The target is a PIN domain-containing protein from the Methanobacteriaceae, and the sequence here may be just one domain of it. Its site is a largely helical surface, where hydrophobic side chains lie among charged and polar ones.

Target sequence: MIFIDASFIIALVLEKDEFHEKAVKLLSNIMTEDKIITMPMVVETINLIGSCNGGKVGVKIYEYIKDNYTIINYDKLLDESIIHFLKYDGTLSLADSTAVNVMKNQGISEIYSFDSDFDKVDGIIRVH

The starting binder is a nanobody of 117 residues: QVQLQESGGGLVQPGGSLRLSCAASGSIGRFNFVGWYRQAPGKQRELVAAILDYDLTVYADSVKGRFTISRDNAKNTVYLQMNSLKPEDTAVYYCTAKEKGEKTLYWGQGTQVTVSS

Predicted complex (target, then binder):
Amino acid sequence: MIFIDASFIIALVLEKDEFHEKAVKLLSNIMTEDKIITMPMVVETINLIGSCNGGKVGVKIYEYIKDNYTIINYDKLLDESIIHFLKYDGTLSLADSTAVNVMKNQGISEIYSFDSDFDKVDGIIRVH
Amino acid sequence: QVQLQESGGGLVQPGGSLRLSCAASGSIGRFNFVGWYRQAPGKQRELVAAILDYDLTVYADSVKGRFTISRDNAKNTVYLQMNSLKPEDTAVYYCTAKEKGEKTLYWGQGTQVTVSS
């Protein structure tokens, strides 16, 4: 099991993204893995892709994520995640804090992300 | 067990075109990933182009705008149209695929593409 951050999916899908080539090179690493993402990060991903490439592309990426990723969403997710948000004094967004929460709860050590803010989190290895 | 067979490689001059084909021994409709990788002598195998689930296409920066990946589910075949070929495109090209729910990629045996004046 691996965690996939919004920045990785955005880089993979948007050809003009600064990290597109890095995401493409990592694609074989993730294709055979169980891929975990949180619902707040799905929202962030689709909002950005939709604003860049239009709503039809946004919907297509949403369907891709839904069928190829395990989306974590439950009533207490934000209540649990706020603890990590406080721990890092808001320097991780609340959305990023949901990733940290799920990774610790499920024993996931690797996050595929181009966001260096995850480097401050103990017990997490950022793959970039 | 799915078998993949590449064809269409060969020798071509710079600026030329080739079309690679990858025939699958079974239905490609069950694949959530099909793609082309290449390996030049002394280099690591690298992704060239892929079709992910929902027909999402992905291209390496080095081939973007010159290469087009496509598939024909009725013929169980994946294609790579290569235009404006450069000497740096010289490599063995491999077809790859993954079935939904599987943890293993299938690979073809490769086809040589040589771009030389």

All structures here are predicted, and every effect on binding is judged from those models rather than measured. Numbering is sequential along each chain, with no antibody scheme. Each variant is compared with the parent sequence, meaning the best design up to that point.

We begin in the binder's CDR3 with Lys103Ser, where the lysine only grazes target Thr32 and Asp34. When this edit is modeled, the complex is about as stable as before. The serine still brushes Thr32, so the long side chain probably contributes little. The parent sequence stays.

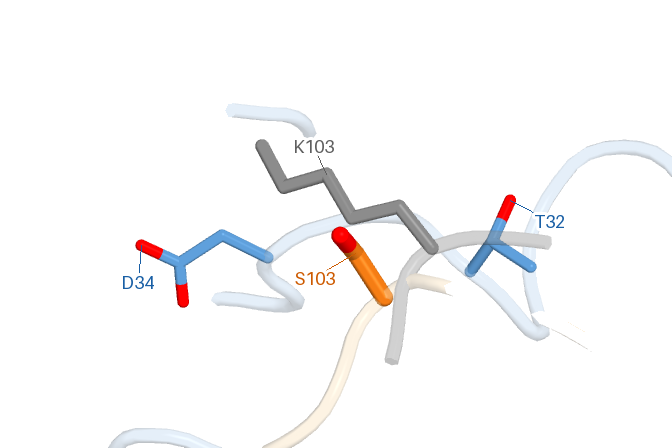
Lys103Ser near target Thr32 and Asp34, with the old side chain in gray, the new one in orange and the target's residues in blue. Each close-up shows one of several predicted models, with close polar atoms joined by dashes; the text follows the consensus of the predictions, so the two can differ.

In CDR2, Tyr59Lys replaces a residue that hydrogen-bonds through its backbone to target His20. The predicted verdict on binding is neutral, and the edit is not kept. Lysine makes the same bond, as one might expect of a main-chain interaction, though binder Asp53 slips off target Tyr64.

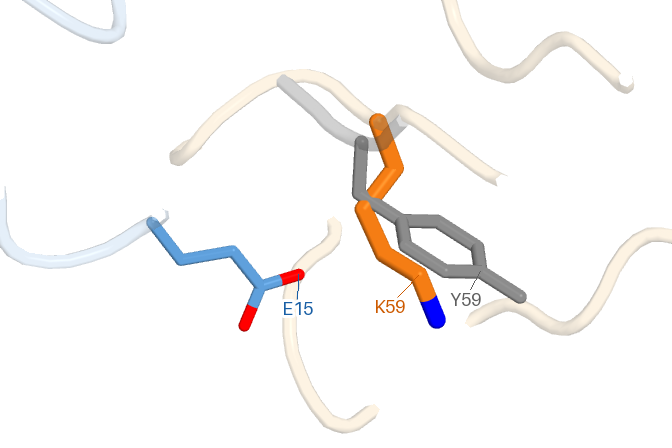
Tyr59Lys, shown with target Glu15.

Leu56Arg changes a CDR2 leucine that rests against target Lys60, Ile61 and Tyr64. Predicted binding suffers badly. The arginine turns to target Val13, lying against it and hydrogen-bonding to its backbone, while binder Leu52 loses Tyr64. Gains elsewhere, including a salt bridge from binder Asp55 to Lys60, apparently cannot replace the leucine's hydrophobic fit.

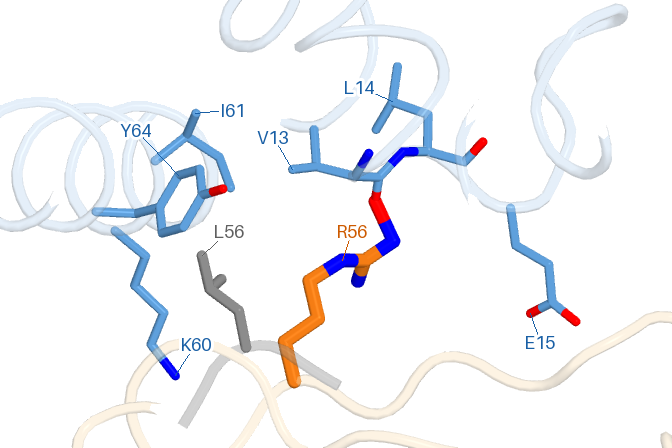
Leu56Arg among target Val13, Lys60, Ile61 and Tyr64.

Leu56Asp puts a short acid in place of that same leucine beside target Lys60, Ile61 and Tyr64. Carrying it, the binder is predicted to be greatly impaired relative to the parent sequence. The model gives no reliable pose, so I cannot describe new contacts. A carboxylate would plausibly be costly to bury where leucine sits.

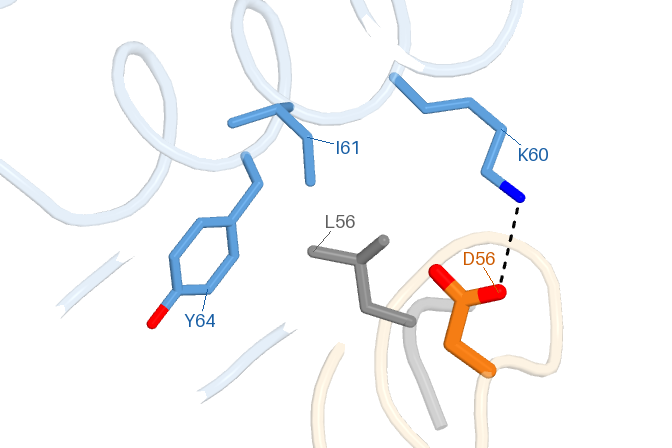
Leu56Asp, shown with target Lys60, Ile61 and Tyr64.

Further along CDR2, Val58His replaces a valine in contact with target Leu12. This edit has an essentially neutral influence on computed binding. Histidine keeps Leu12 and reaches target Val24 and Leu27, while binder Tyr54 picks up target Lys60. The cost of burying a polar ring may cancel the extra packing, and valine remains.

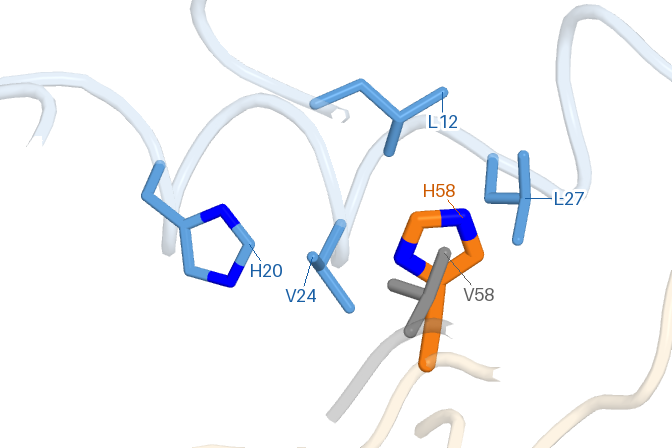
Val58His among target Leu12, His20, Val24 and Leu27.

Tyr54Arg removes a CDR2 tyrosine that lies against target Glu63, Tyr64 and Asp67 and hydrogen-bonds to Asp67. What this does, basically, is leave predicted binding as it was. The arginine finds no lasting partner despite the nearby acids. New packing of binder Asp55 against target Lys60, and of binder Leu56 against target Val13, may compensate. The parent sequence keeps its tyrosine.

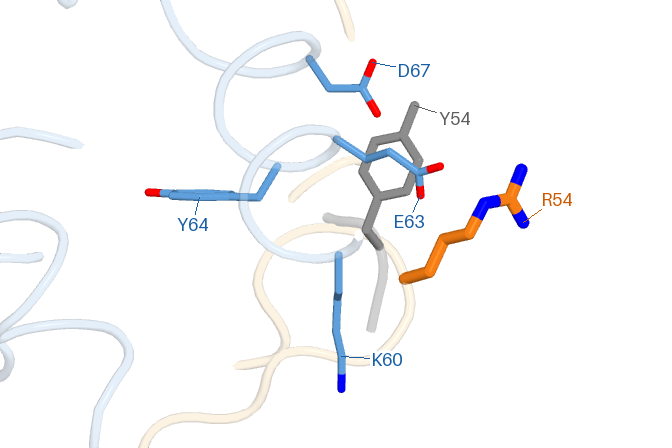
Tyr54Arg beside target Lys60, Glu63, Tyr64 and Asp67.

Leu56Tyr brings an aromatic ring to the spot where leucine meets target Lys60, Ile61 and Tyr64. In the model, the complex is strongly destabilized. Tyrosine retains Lys60 and Ile61 and adds target Val13, but loses Tyr64. Since an uncharged replacement fails along with both charged ones, I infer that this position depends on leucine's size and shape as well as its hydrophobicity.

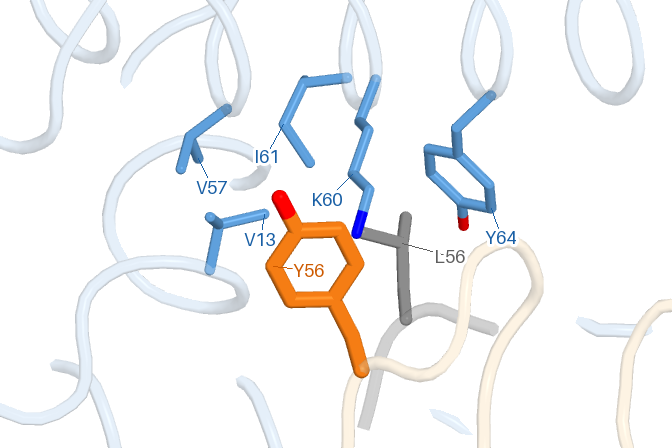
Leu56Tyr among target Val13, Val57, Lys60, Ile61 and Tyr64.

Lys103Thr returns to the CDR3 lysine that skims target Thr32 and Asp34. Here the computed verdict is neutral, and lysine stays. Like serine, threonine keeps only a faint touch on Thr32, which suggests a tolerant position at the rim of the interface.

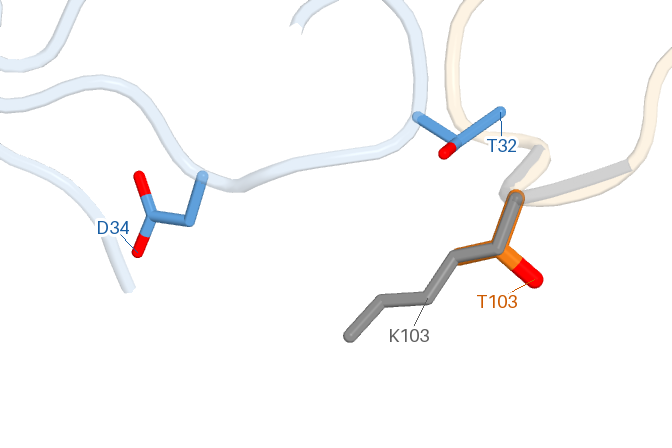
Lys103Thr near target Thr32 and Asp34.

In CDR1, Phe33Met replaces a ring that sits on target Leu27 and Met31. Predicted binding improves, and this variant becomes the parent sequence. Methionine contacts just Met31; meanwhile binder Leu56 trades target Lys60 for Val13, and binder Asp53 leaves target Tyr64. A flexible hydrophobic chain may let the interface settle more comfortably, but the contacts alone do not explain the gain.

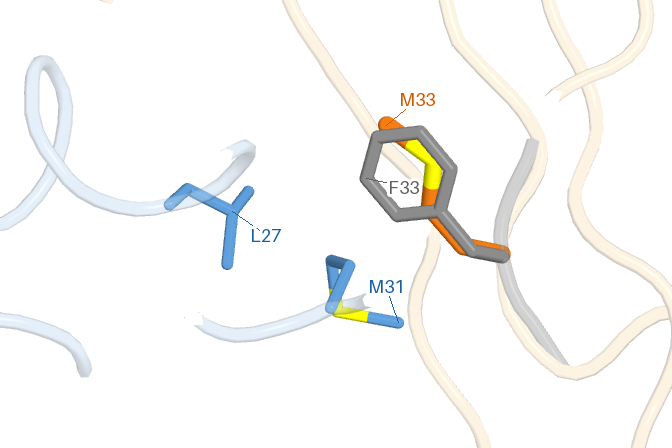
Phe33Met beside target Leu27 and Met31.

Leu105Gly strips the side chain from a CDR3 residue that only just reaches target Thr32. With this edit, the binder is expected to bind less well than the parent sequence. Glycine makes no persistent contact, and although some new packing appears elsewhere, binder Leu47 loses target Val24, binder Tyr54 loses target Tyr64, and binder Asp53 loses its hydrogen bond to target Asn68. Such scattered changes suggest that the leucine supports the loop or the binder's overall seating.

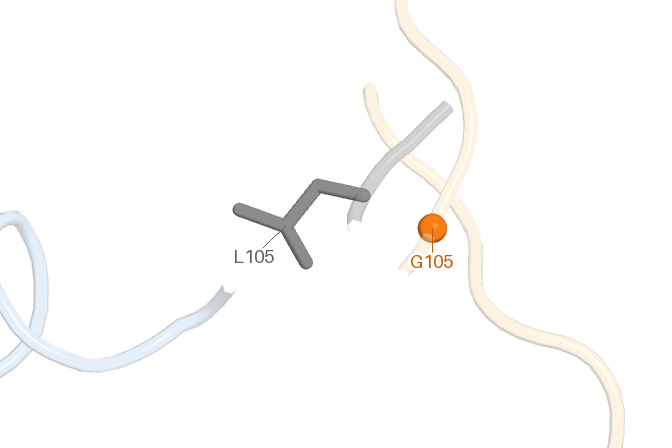
Leu105Gly, with the old binder laid onto the new pose and no target residue close enough to be drawn.

Asp53Ile replaces a CDR2 acid that touches and hydrogen-bonds to target Asn68, close to the like charge of target Asp67. The edit has little influence on modeled binding and is not carried forward. Isoleucine leans instead on target Glu63 and Tyr64, and binder Asn32 switches its hydrogen bond from Asn68 to Asp67. Added packing and relief from repulsion may roughly balance the lost bonds to Asn68.

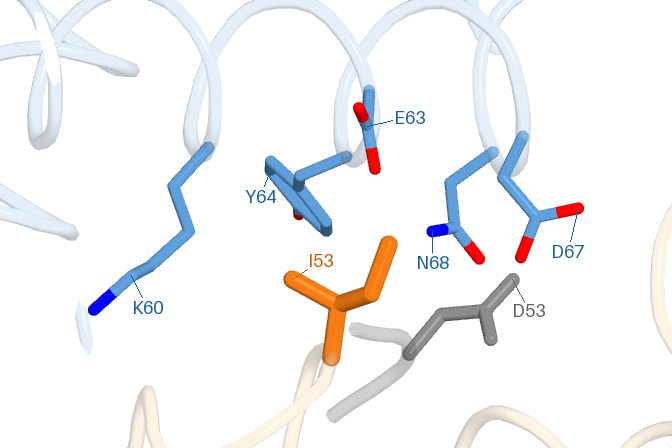
Asp53Ile among target Glu63, Tyr64, Asp67 and Asn68.

Asn32Asp turns a CDR1 amide, hydrogen-bonded to target Asn68, into an acid. Its effect is to boost predicted binding, and it joins Phe33Met in the parent sequence. The aspartate gives up that bond and only brushes target Met31 and Asn68, but binder Met33 now reaches target Leu27 and binder Asp53 regains target Tyr64. The benefit is therefore probably indirect, through better seating of nearby residues.

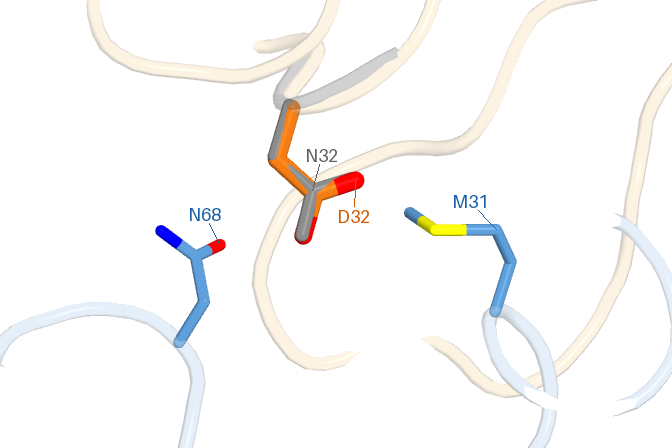
Asn32Asp near target Met31 and Asn68.

Leu52Trp enlarges a CDR2 residue nestled among target Leu27, Met31 and Tyr64. Once this edit is modeled, the complex is severely destabilized. Tryptophan holds Leu27 and Tyr64 but loses Met31, and binder Met33, Leu47 and Asp53 come away from target Leu27, Val24 and Tyr64, respectively. The ring seems too bulky for this hydrophobic center, and new contacts from binder Tyr37 and Tyr54 do not make up for it.

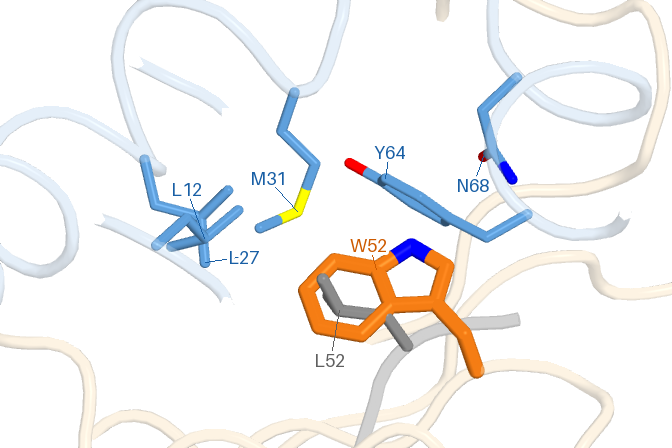
Leu52Trp among target Leu12, Leu27, Met31, Tyr64 and Asn68.

Asp53Thr changes the aspartate near target Asp67 that now lies against target Tyr64 and Asn68 and hydrogen-bonds to the latter. The predicted verdict is unfavorable. Threonine keeps the bond but not the packing, while binder Met33 and Leu52 lose target Leu27 and binder Val58 loses target Leu12. Isoleucine, which does reach Tyr64, is tolerated, so packing here may matter more than charge, although the two edits have different parent sequences.

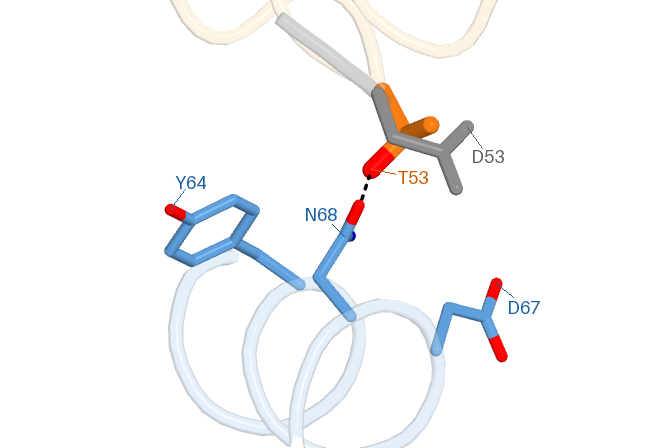
Asp53Thr beside target Tyr64, Asp67 and Asn68.

Tyr54Ile replaces the tyrosine that spans target Glu63, Tyr64 and Asp67 and hydrogen-bonds to Asp67. Computed binding suffers heavily. Isoleucine has no stable contact with the target, binder Asp53 lets go of target Asn68, and binder Met33 loses target Leu27. Arginine also gives up the tyrosine's contacts, at no apparent cost in an earlier parent sequence, so their loss is not a full explanation. Perhaps a β-branched residue disturbs this loop.

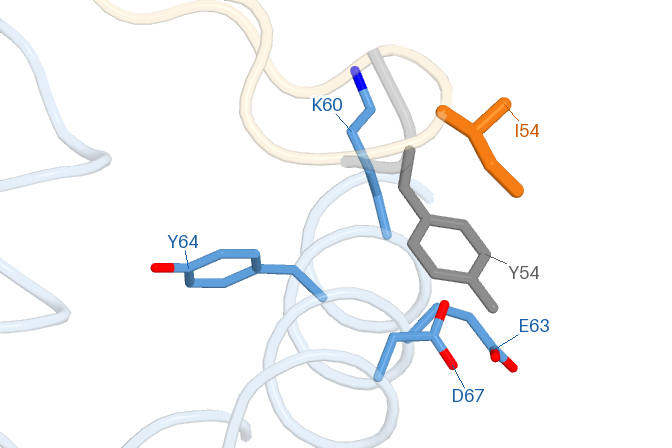
Tyr54Ile beside target Lys60, Glu63, Tyr64 and Asp67.

The best design overall carries Asn32Asp and Phe33Met. It is predicted to bind better than the starting nanobody, and its interface is modeled with confidence.

Final sequence: QVQLQESGGGLVQPGGSLRLSCAASGSIGRFDMVGWYRQAPGKQRELVAAILDYDLTVYADSVKGRFTISRDNAKNTVYLQMNSLKPEDTAVYYCTAKEKGEKTLYWGQGTQVTVSS

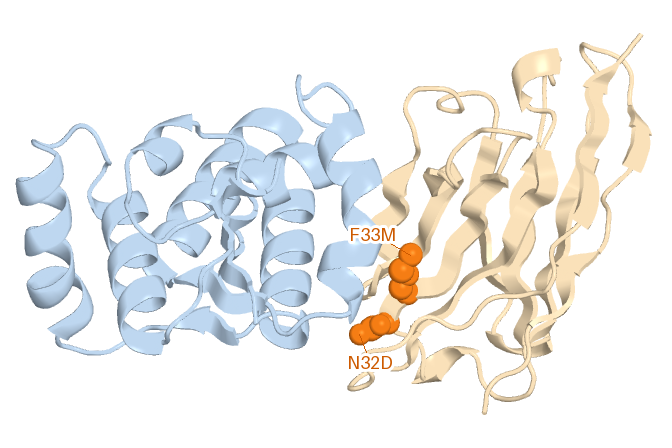
The whole final complex, with the target in pale blue, the binder in pale orange and the side chains changed by Asn32Asp and Phe33Met as orange spheres.

What the predictions favor against this target is a hydrophobic center of moderately sized side chains. Binder Met33 and Leu52 cover target Leu27 and Met31, with Leu52 also meeting Tyr64, and binder Leu56 fits against target Val13, Ile61 and Tyr64. Binder Leu47 and Val58 extend this patch to target Val24 and Leu12. Around it, binder Asp53 and Tyr54 combine packing against Tyr64 with hydrogen bonds to target Asn68 and Asp67, though isoleucine at 53 and arginine at 54 are each tolerated. The models also prefer aspartate to asparagine at binder position 32 and leucine to glycine at 105, apparently for indirect reasons.

Binder positions 58, 59 and 103 accept the replacements tried without a predicted gain. The things to avoid, by these predictions, are tryptophan's bulk at 52, a charge or a tyrosine ring at 56, and isoleucine at 54, followed by the smaller penalties of threonine at 53 and glycine at 105.